Designing a nanobody against a 4Fe-4S dicluster protein

A phenylalanine on a loop, with arginines and lysines for company, is the landmark of our site. It belongs to a 4Fe-4S dicluster domain-containing protein from a Bacillota bacterium.

Here is the target: MIKLQVKPDRCTGCRSCEVACSLVHSGGCLPKEGRLWIEPKENATAFKPHICRQCRRPRCAAACPSGALVPLPEGGARLDPEKCSGCGCCVEACPFGYLRLSSLTNTPLICDLCSDRPGGPACAETCGEKAVVVKEV

And here is our starting nanobody: QVQLVESGGGLVQPGGSLRLSCAASGSSFTYDLMGWYRQAPGEQRESVASMDEDGWTRYADSVKGRFTISRDNAKNTVALQMNSLKPEDTAVYYCHADYYDDTYDEMYWGQGTQVTVSS

Modelled complex:
């Protein structure tokens, strides 16, 4: 079982992780459609990759009125897009503010740890500074 | 056992300022998120401001520019400086702290402190 660990003091703000994530999940270089994003401090003096914490009791899933976000036993939530109404309740429920809706599908851009990808999380694979790393749990 | 204790609430005139403080005791770990929620009578509890363990902040739109959250990880304290207060800021304010790890996922709440803004 894996999770992602973020080490913001190593992040240079290159945004390769946003591109890699969008290529895996959206099929194109569409950083706004990535399931993570880089937040710069005000004056761009430091950067942080904002990535889903895979909460054991995900508030995003608890807030979903249609049951489209299903919590997983190992943490995080799975999206069933056929049930999603696009209401955005999950976005508001995330206490970290890490969730947003896709402009293409109007569904939440929720990280799945690249579970269907043989190489694992693409964001960690591409991060040369190791600001995003895979953590065994 | 973790306890969160708020202080600093009270009655203030519109345009005034208050500083809320919250101390968490009963644990040695650094919380992943600390912050403030508020609840006015007849309304749902809403997020006001939060700060993660790395100092990254989130504010409700209604308080941006007026409220400032700060945190001392060594003391496990969080504070909310509230300036330019309006009657609509009247609510019970709750300190909130979240701790997440690979086996443990806990949310802690304070008892609340009343903030009243009225002429």
């Amino acid at each position: 079982m894996i999770k992602l660990q973020v080490k913001p003091d190593r992040c240079t703000g290159c945004r390769s992780c946003e591109v890699a994530c969008s290529l895996v999940h959206s099929g194109g270089c569409l950083p706004k459609e990535g399931r993570l994003w880089i937040e710069p401090k005000e004056n761009a003096t430091a950067f942080k990759p904002h990535i889903c914490r895979q909460c054991r009791r995900p508030r995003c899933a608890a807030a979903c009125p249609s049951g489209a976000l299903v919590p997983l036993p190992e943490g995080g939530a799975r999206l069933d897009p056929e049930k999603c109404s696009g209401c955005g309740c999950c976005v508001e429920a995330c206490p970290f503010g890490y969730l947003r809706l896709s402009s293409l599908t109007n569904t939440p851009l929720i990280c799945d740890l690249c579970s269907d990808r043989p190489g694992g999380p693409a964001c960690a694979e591409t991060c040369g500074e190791k600001a995003v790393v895979v953590k065994e749990v | 056992q973790v306890q969160l204790v708020e202080s600093g609430g009270g009655l203030v005139q519109p345009g005034g300022s208050l500083r809320l403080s919250c101390a968490a005791s009963g644990s040695s770990f650094t919380y992943d998120l600390m912050g403030w929620y508020r609840q006015a009578p007849g309304e749902q509890r809403e997020s006001v401001a939060s700060m993660d363990e790395d100092g990254w902040t989130r504010y409700a739109d209604s308080v941006k520019g007026r409220f400032t959250i700060s945190r001392d990880n060594a003391k496990n304290t969080v504070a909310l400086q509230m300036n330019s207060l309006k009657p609509e800021d009247t609510a019970v304010y709750y300190c909130h702290a979240d701790y997440y790890d690979d086996t443990y996922d806990e949310m802690y709440w304070g008892q609340g402190t009343q903030v009243t803004v009225s002429s």

Every structure and effect we discuss comes from a computed prediction, not a measurement. Numbering runs sequentially along each chain, without an antibody scheme.

That phenylalanine is target F96, and the binder's CDR1 rests against it. CDR2 meets the strands around target K48, while CDR3 runs along target R56, R57 and R59. Each step alters the best design so far, which we call the parent.

1. We begin in CDR3 with D98V and M107F, and the design ranks better. Binder position 98 gives up a salt bridge to target R59, leaving a valine that only grazes R59 and P95. The phenylalanine lies against R59, as the methionine did. An aromatic ring can pair well with arginine, which may offset the lost bridge, but we cannot divide the credit. Both substitutions carry forward.

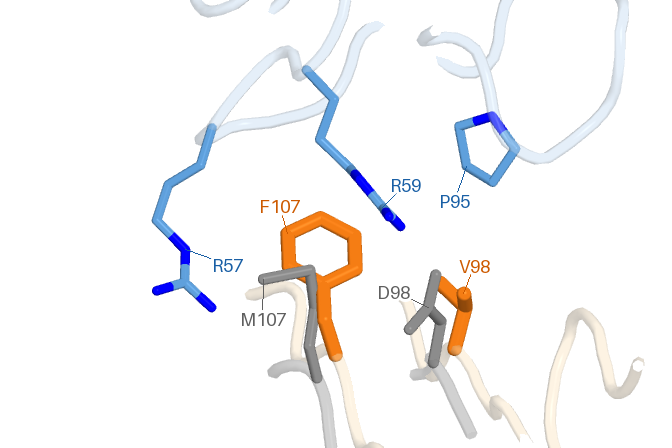
D98V and M107F near target R57, R59 and P95, with old side chains in gray, new ones in orange and target residues in blue. Throughout, dashed lines are the polar contacts of just the one model drawn; some don't hold up in repeat predictions, and the text doesn't count them.

2. Y31F in CDR1 and T57P in CDR2 are together predicted to boost binding. Binder position 31 makes no lasting contact either way, and the proline loses the threonine's hydrogen bond to target E42. Nearby, the backbone of binder G55 gains one to target K41. Perhaps proline steadies the loop in a useful shape, though its effect is not isolated. This becomes the parent.

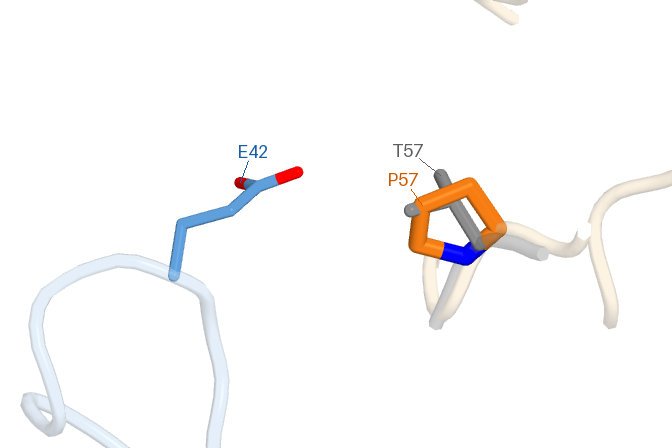
T57P beside target E42.

3. With S50R in CDR2 and E106L in CDR3, the design ranks far worse. The serine only brushed target P95, whereas the arginine hydrogen-bonds to the backbone of C94 and P95. However, position 106 loses its light contact with target R57, and binder D102 loses its salt bridge to target K135. Accommodating the long arginine may disturb the fit elsewhere. We keep the parent.

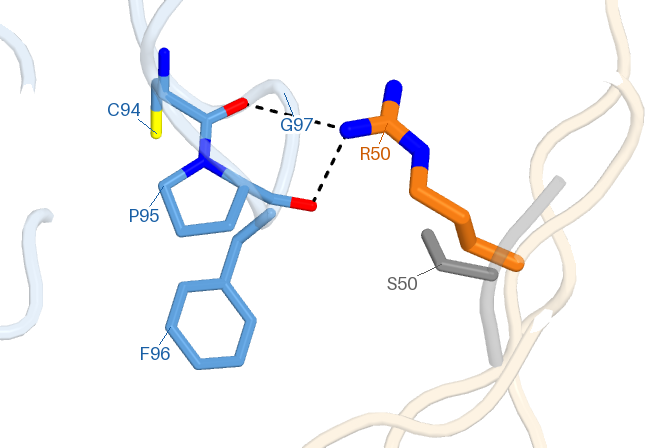
S50R at the target loop of C94, P95, F96 and G97.

4. For Y100S and T103Y, both in CDR3, the predicted effect is positive. Serine gives up the tyrosine's hydrogen bonds to target K3 and the backbone of R53 and Q54. Meanwhile position 103, formerly just skimming target R56, now rests on target V137, and binder V98 settles against target P95. Either the added packing or the removal of bulk could be responsible. We adopt both.

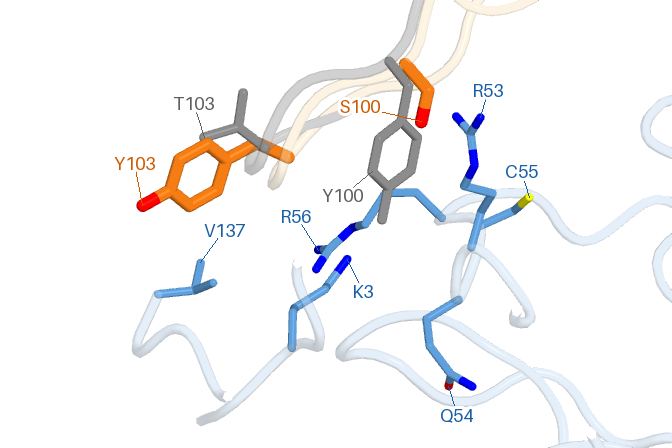
Y100S and T103Y among target K3, R53, Q54, R56 and V137.

5. Now take E53D and D54V in CDR2, which are predicted to diminish binding sharply. Aspartate keeps the charge at position 53 but is a carbon shorter, and the salt bridge to target R53 disappears. Valine at 54 loses both the bridge to target K48 and the packing against target P8. Reach and charge may both matter here, and neither substitution is kept.

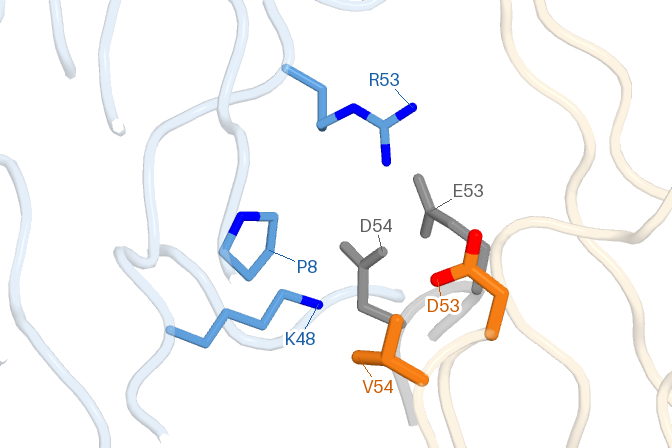
E53D and D54V with target P8, K48 and R53.

6. E106G, alone in CDR3, ranks worse. The glutamate makes only glancing contact with target R57 and the glycine has no steady partner, so contacts explain little. Losing a negative charge near arginines, or loosening the backbone, could account for it. The parent stands.

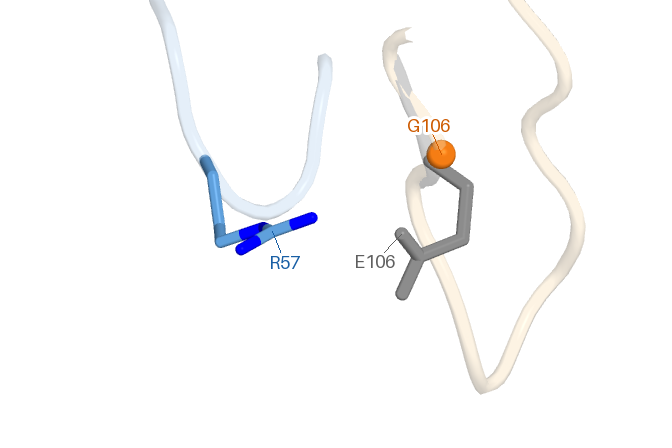
E106G next to target R57.

7. The CDR1 substitution D32S is predicted to boost binding. Serine still sits against target F96, but the aspartate's salt bridge to target R53 is gone, and no new contact explains the gain. One possibility is that a small neutral group is easier to bury beside an aromatic ring than a charge is. S32 joins the parent.

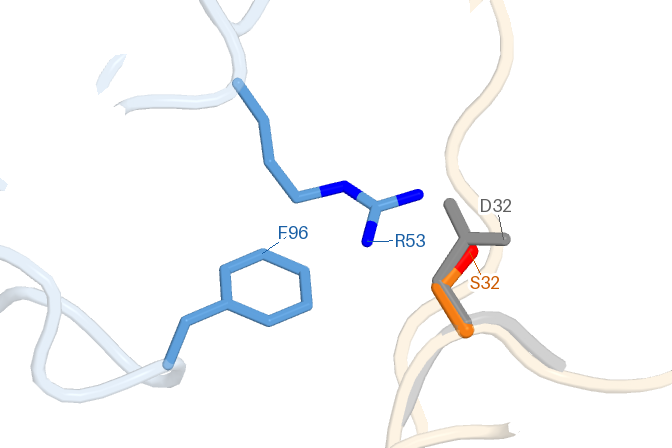
D32S alongside target R53 and F96.

8. Back in CDR2 we try D54Q, and the predicted effect is strongly negative. Glutamine still reaches target P8 but cannot form the salt bridge to target K48. Neighboring binder W56 also loses its contact with target H50 and its hydrogen bond to the backbone of target E39. Because this substitution comes alone, it suggests that the aspartate both pairs with the lysine and helps seat the tryptophan. D54 stays.

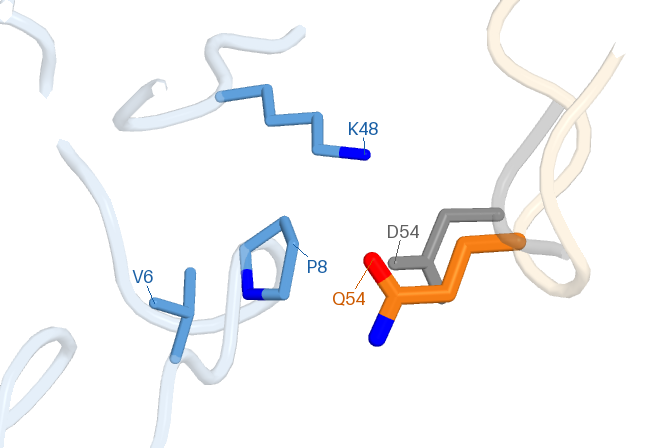
D54Q with target V6, P8 and K48.

9. Combining D52R in CDR2 with F107Y in CDR3 gives a design that ranks far worse. In the parent, D52 pairs with target K48, and F107 lies against target R57 and R59. The variant cannot be placed reliably on the target, so we have no new contacts to read. Repulsion between the arginine and K48 is a plausible cause. We discard both.

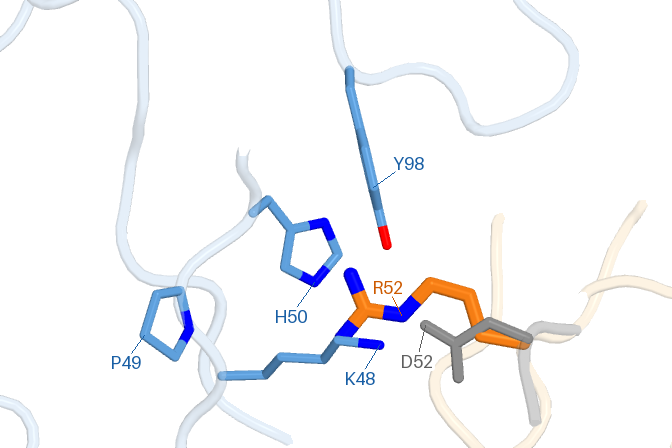
D52R, with the variant laid onto the parent's pose, near target K48, P49, H50 and Y98.

10. Y103S and D105V in CDR3 are predicted to diminish binding greatly. Position 103 touches the target only lightly before and after. Binder D105, however, hydrogen-bonds to the backbone of target R56 and R57, while valine retains only packing against target C55. A hydrocarbon side chain cannot accept hydrogen bonds, which makes D105V the likelier cause. The parent is unchanged.

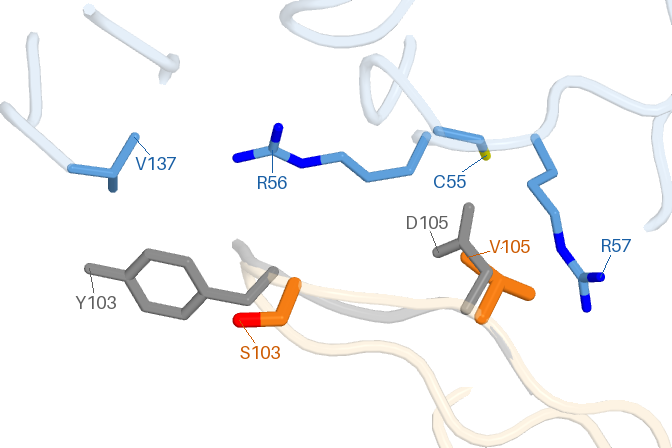
Y103S and D105V around target C55, R56, R57 and V137.

11. Next come W56V in CDR2 and E106Y in CDR3, with a large negative predicted effect. The parent's tryptophan spreads across target P8, E39, K41, A46, F47, K48 and H50, and its E106 now forms a salt bridge with target R57. The variant has no dependable bound arrangement. Valine is probably too small to cover that surface, although the lost charge may contribute. Neither goes forward.

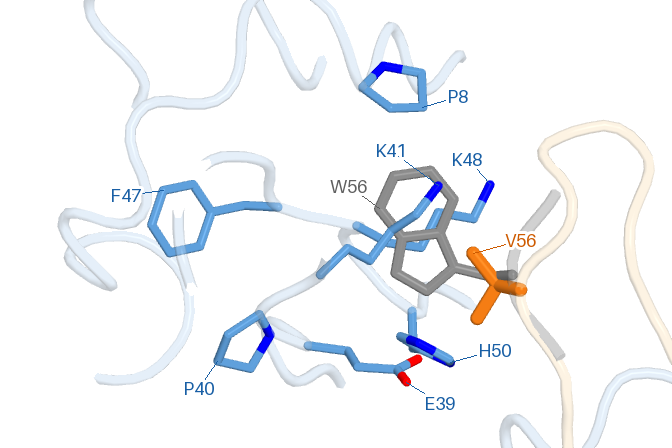
W56V against target P8, E39, K41, F47, K48 and H50.

12. When R58P in CDR2 accompanies F107L in CDR3, the result ranks far worse. The arginine lay against target G97, whereas proline merely grazes F96. Leucine keeps only a trace of the phenylalanine's contact with the target arginines. Binder W56 again loses contacts, so the proline may be distorting CDR2. We stay with the parent.

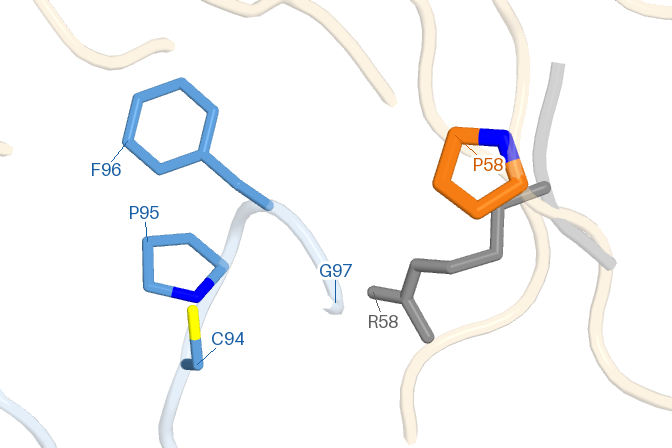
R58P beside target C94, P95, F96 and G97.

13. The CDR3 pair S100Q and F107E ranks better. Where serine hardly reached target R53, glutamine hydrogen-bonds to it and rests on target F96. Glutamate trades the ring's packing for a salt bridge to target R59, and binder D105 gains a bridge to the same arginine. Both changes seem suited to this basic patch, and we carry them forward without knowing which matters more.

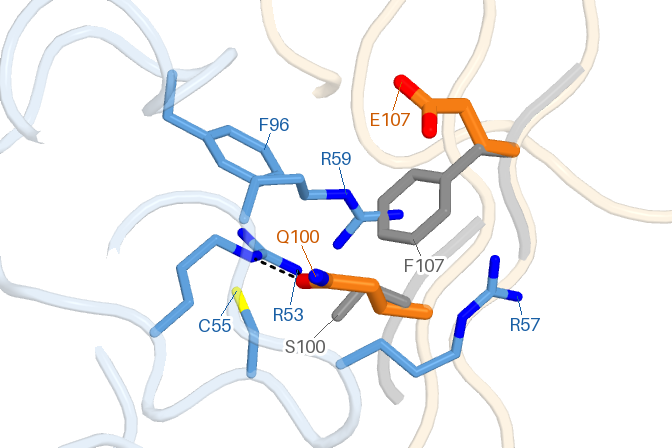
S100Q and F107E among target R53, C55, R57, R59 and F96.

14. Q100Y restores the starting residue in CDR3, and the predicted effect is negative. Tyrosine makes plenty of contacts, hydrogen-bonding to target K3 and the backbone of R53 and Q54, and lying against R53 and C55. Yet it gives up glutamine's contact with target F96, and binder D105 no longer packs against target R57. The smaller amide may simply fit better, and we retain it.

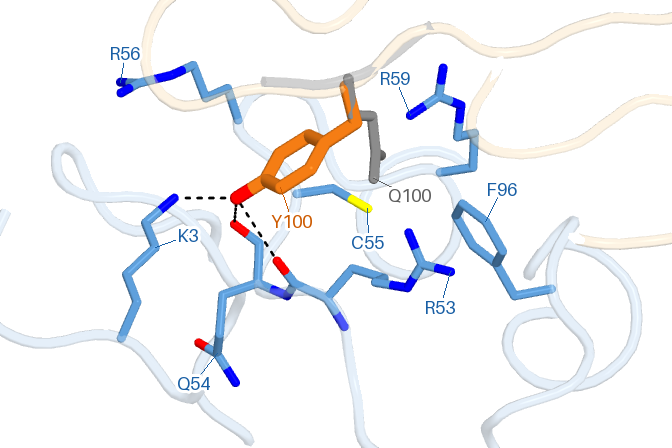
Q100Y with target K3, R53, Q54, C55 and F96.

15. D54G in CDR2 and Y103K in CDR3 are predicted to diminish binding. Position 103 goes from brushing target R56 to hydrogen-bonding with it through the binder backbone. Glycine, though, loses contact with target P8 and K48, and binder D52 and W56 each lose a hydrogen bond. This echoes the other replacements of D54, so the missing aspartate is the likely cause. Both are dropped.

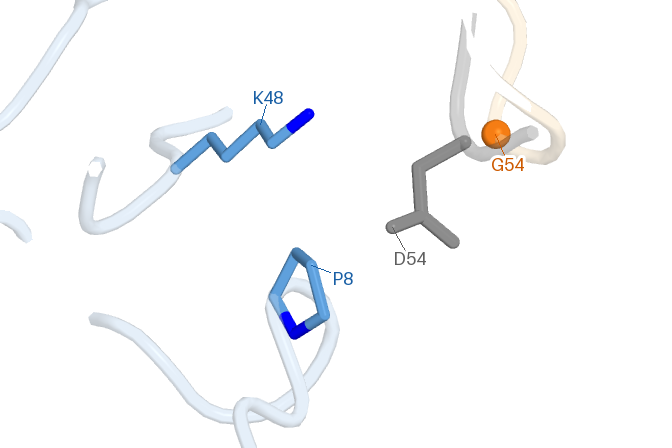
D54G near target P8 and K48.

The best design is therefore the one from step 13. It carries Y31F, D32S, T57P, D98V, Y100Q, T103Y and M107E, ranks far better than the start, and has a confidently predicted interface.

Here is its sequence: QVQLVESGGGLVQPGGSLRLSCAASGSSFTFSLMGWYRQAPGEQRESVASMDEDGWPRYADSVKGRFTISRDNAKNTVALQMNSLKPEDTAVYYCHAVYQDDYYDEEYWGQGTQVTVSS

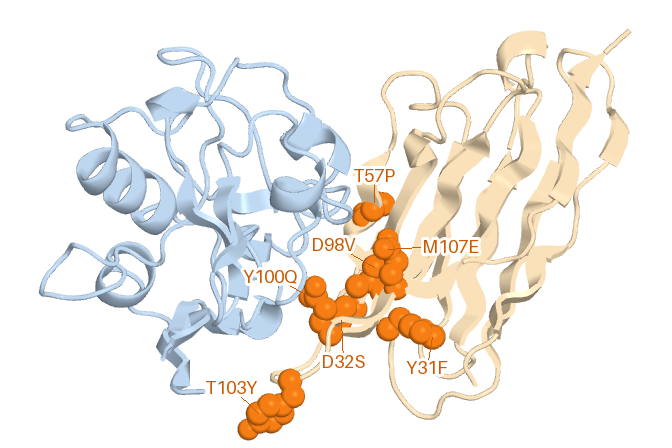
The whole final complex, with the target in pale blue, the binder in pale orange and side chains that differ from the start as orange spheres.

So what does this target want from a binder? In CDR2, the predictions favor a broad tryptophan at 56, aspartates at 52 and 54 for target K48, and a glutamate at 53 long enough to reach target R53. The case for D54 is the cleanest, since it is also tested alone. Around target F96, they favor neutral polar residues: serine over aspartate at binder 32, and glutamine over tyrosine at 100. Binder L33 and R58 complete the contact with that loop.

In CDR3, the favored design is acidic, with D102 facing target K135, D105 holding the target backbone at R56 and R57, and E106 and E107 pairing with target R57 and R59.

The predictions argue against removing the acids at binder 54 and 106. From paired substitutions, and so less certainly, they also discourage arginine at 50 or 52, valine at 56 or 105, and proline at 58. On this basic surface they favor negative charge where it fits, but an extra salt bridge or hydrogen bond does not by itself make a design rank better.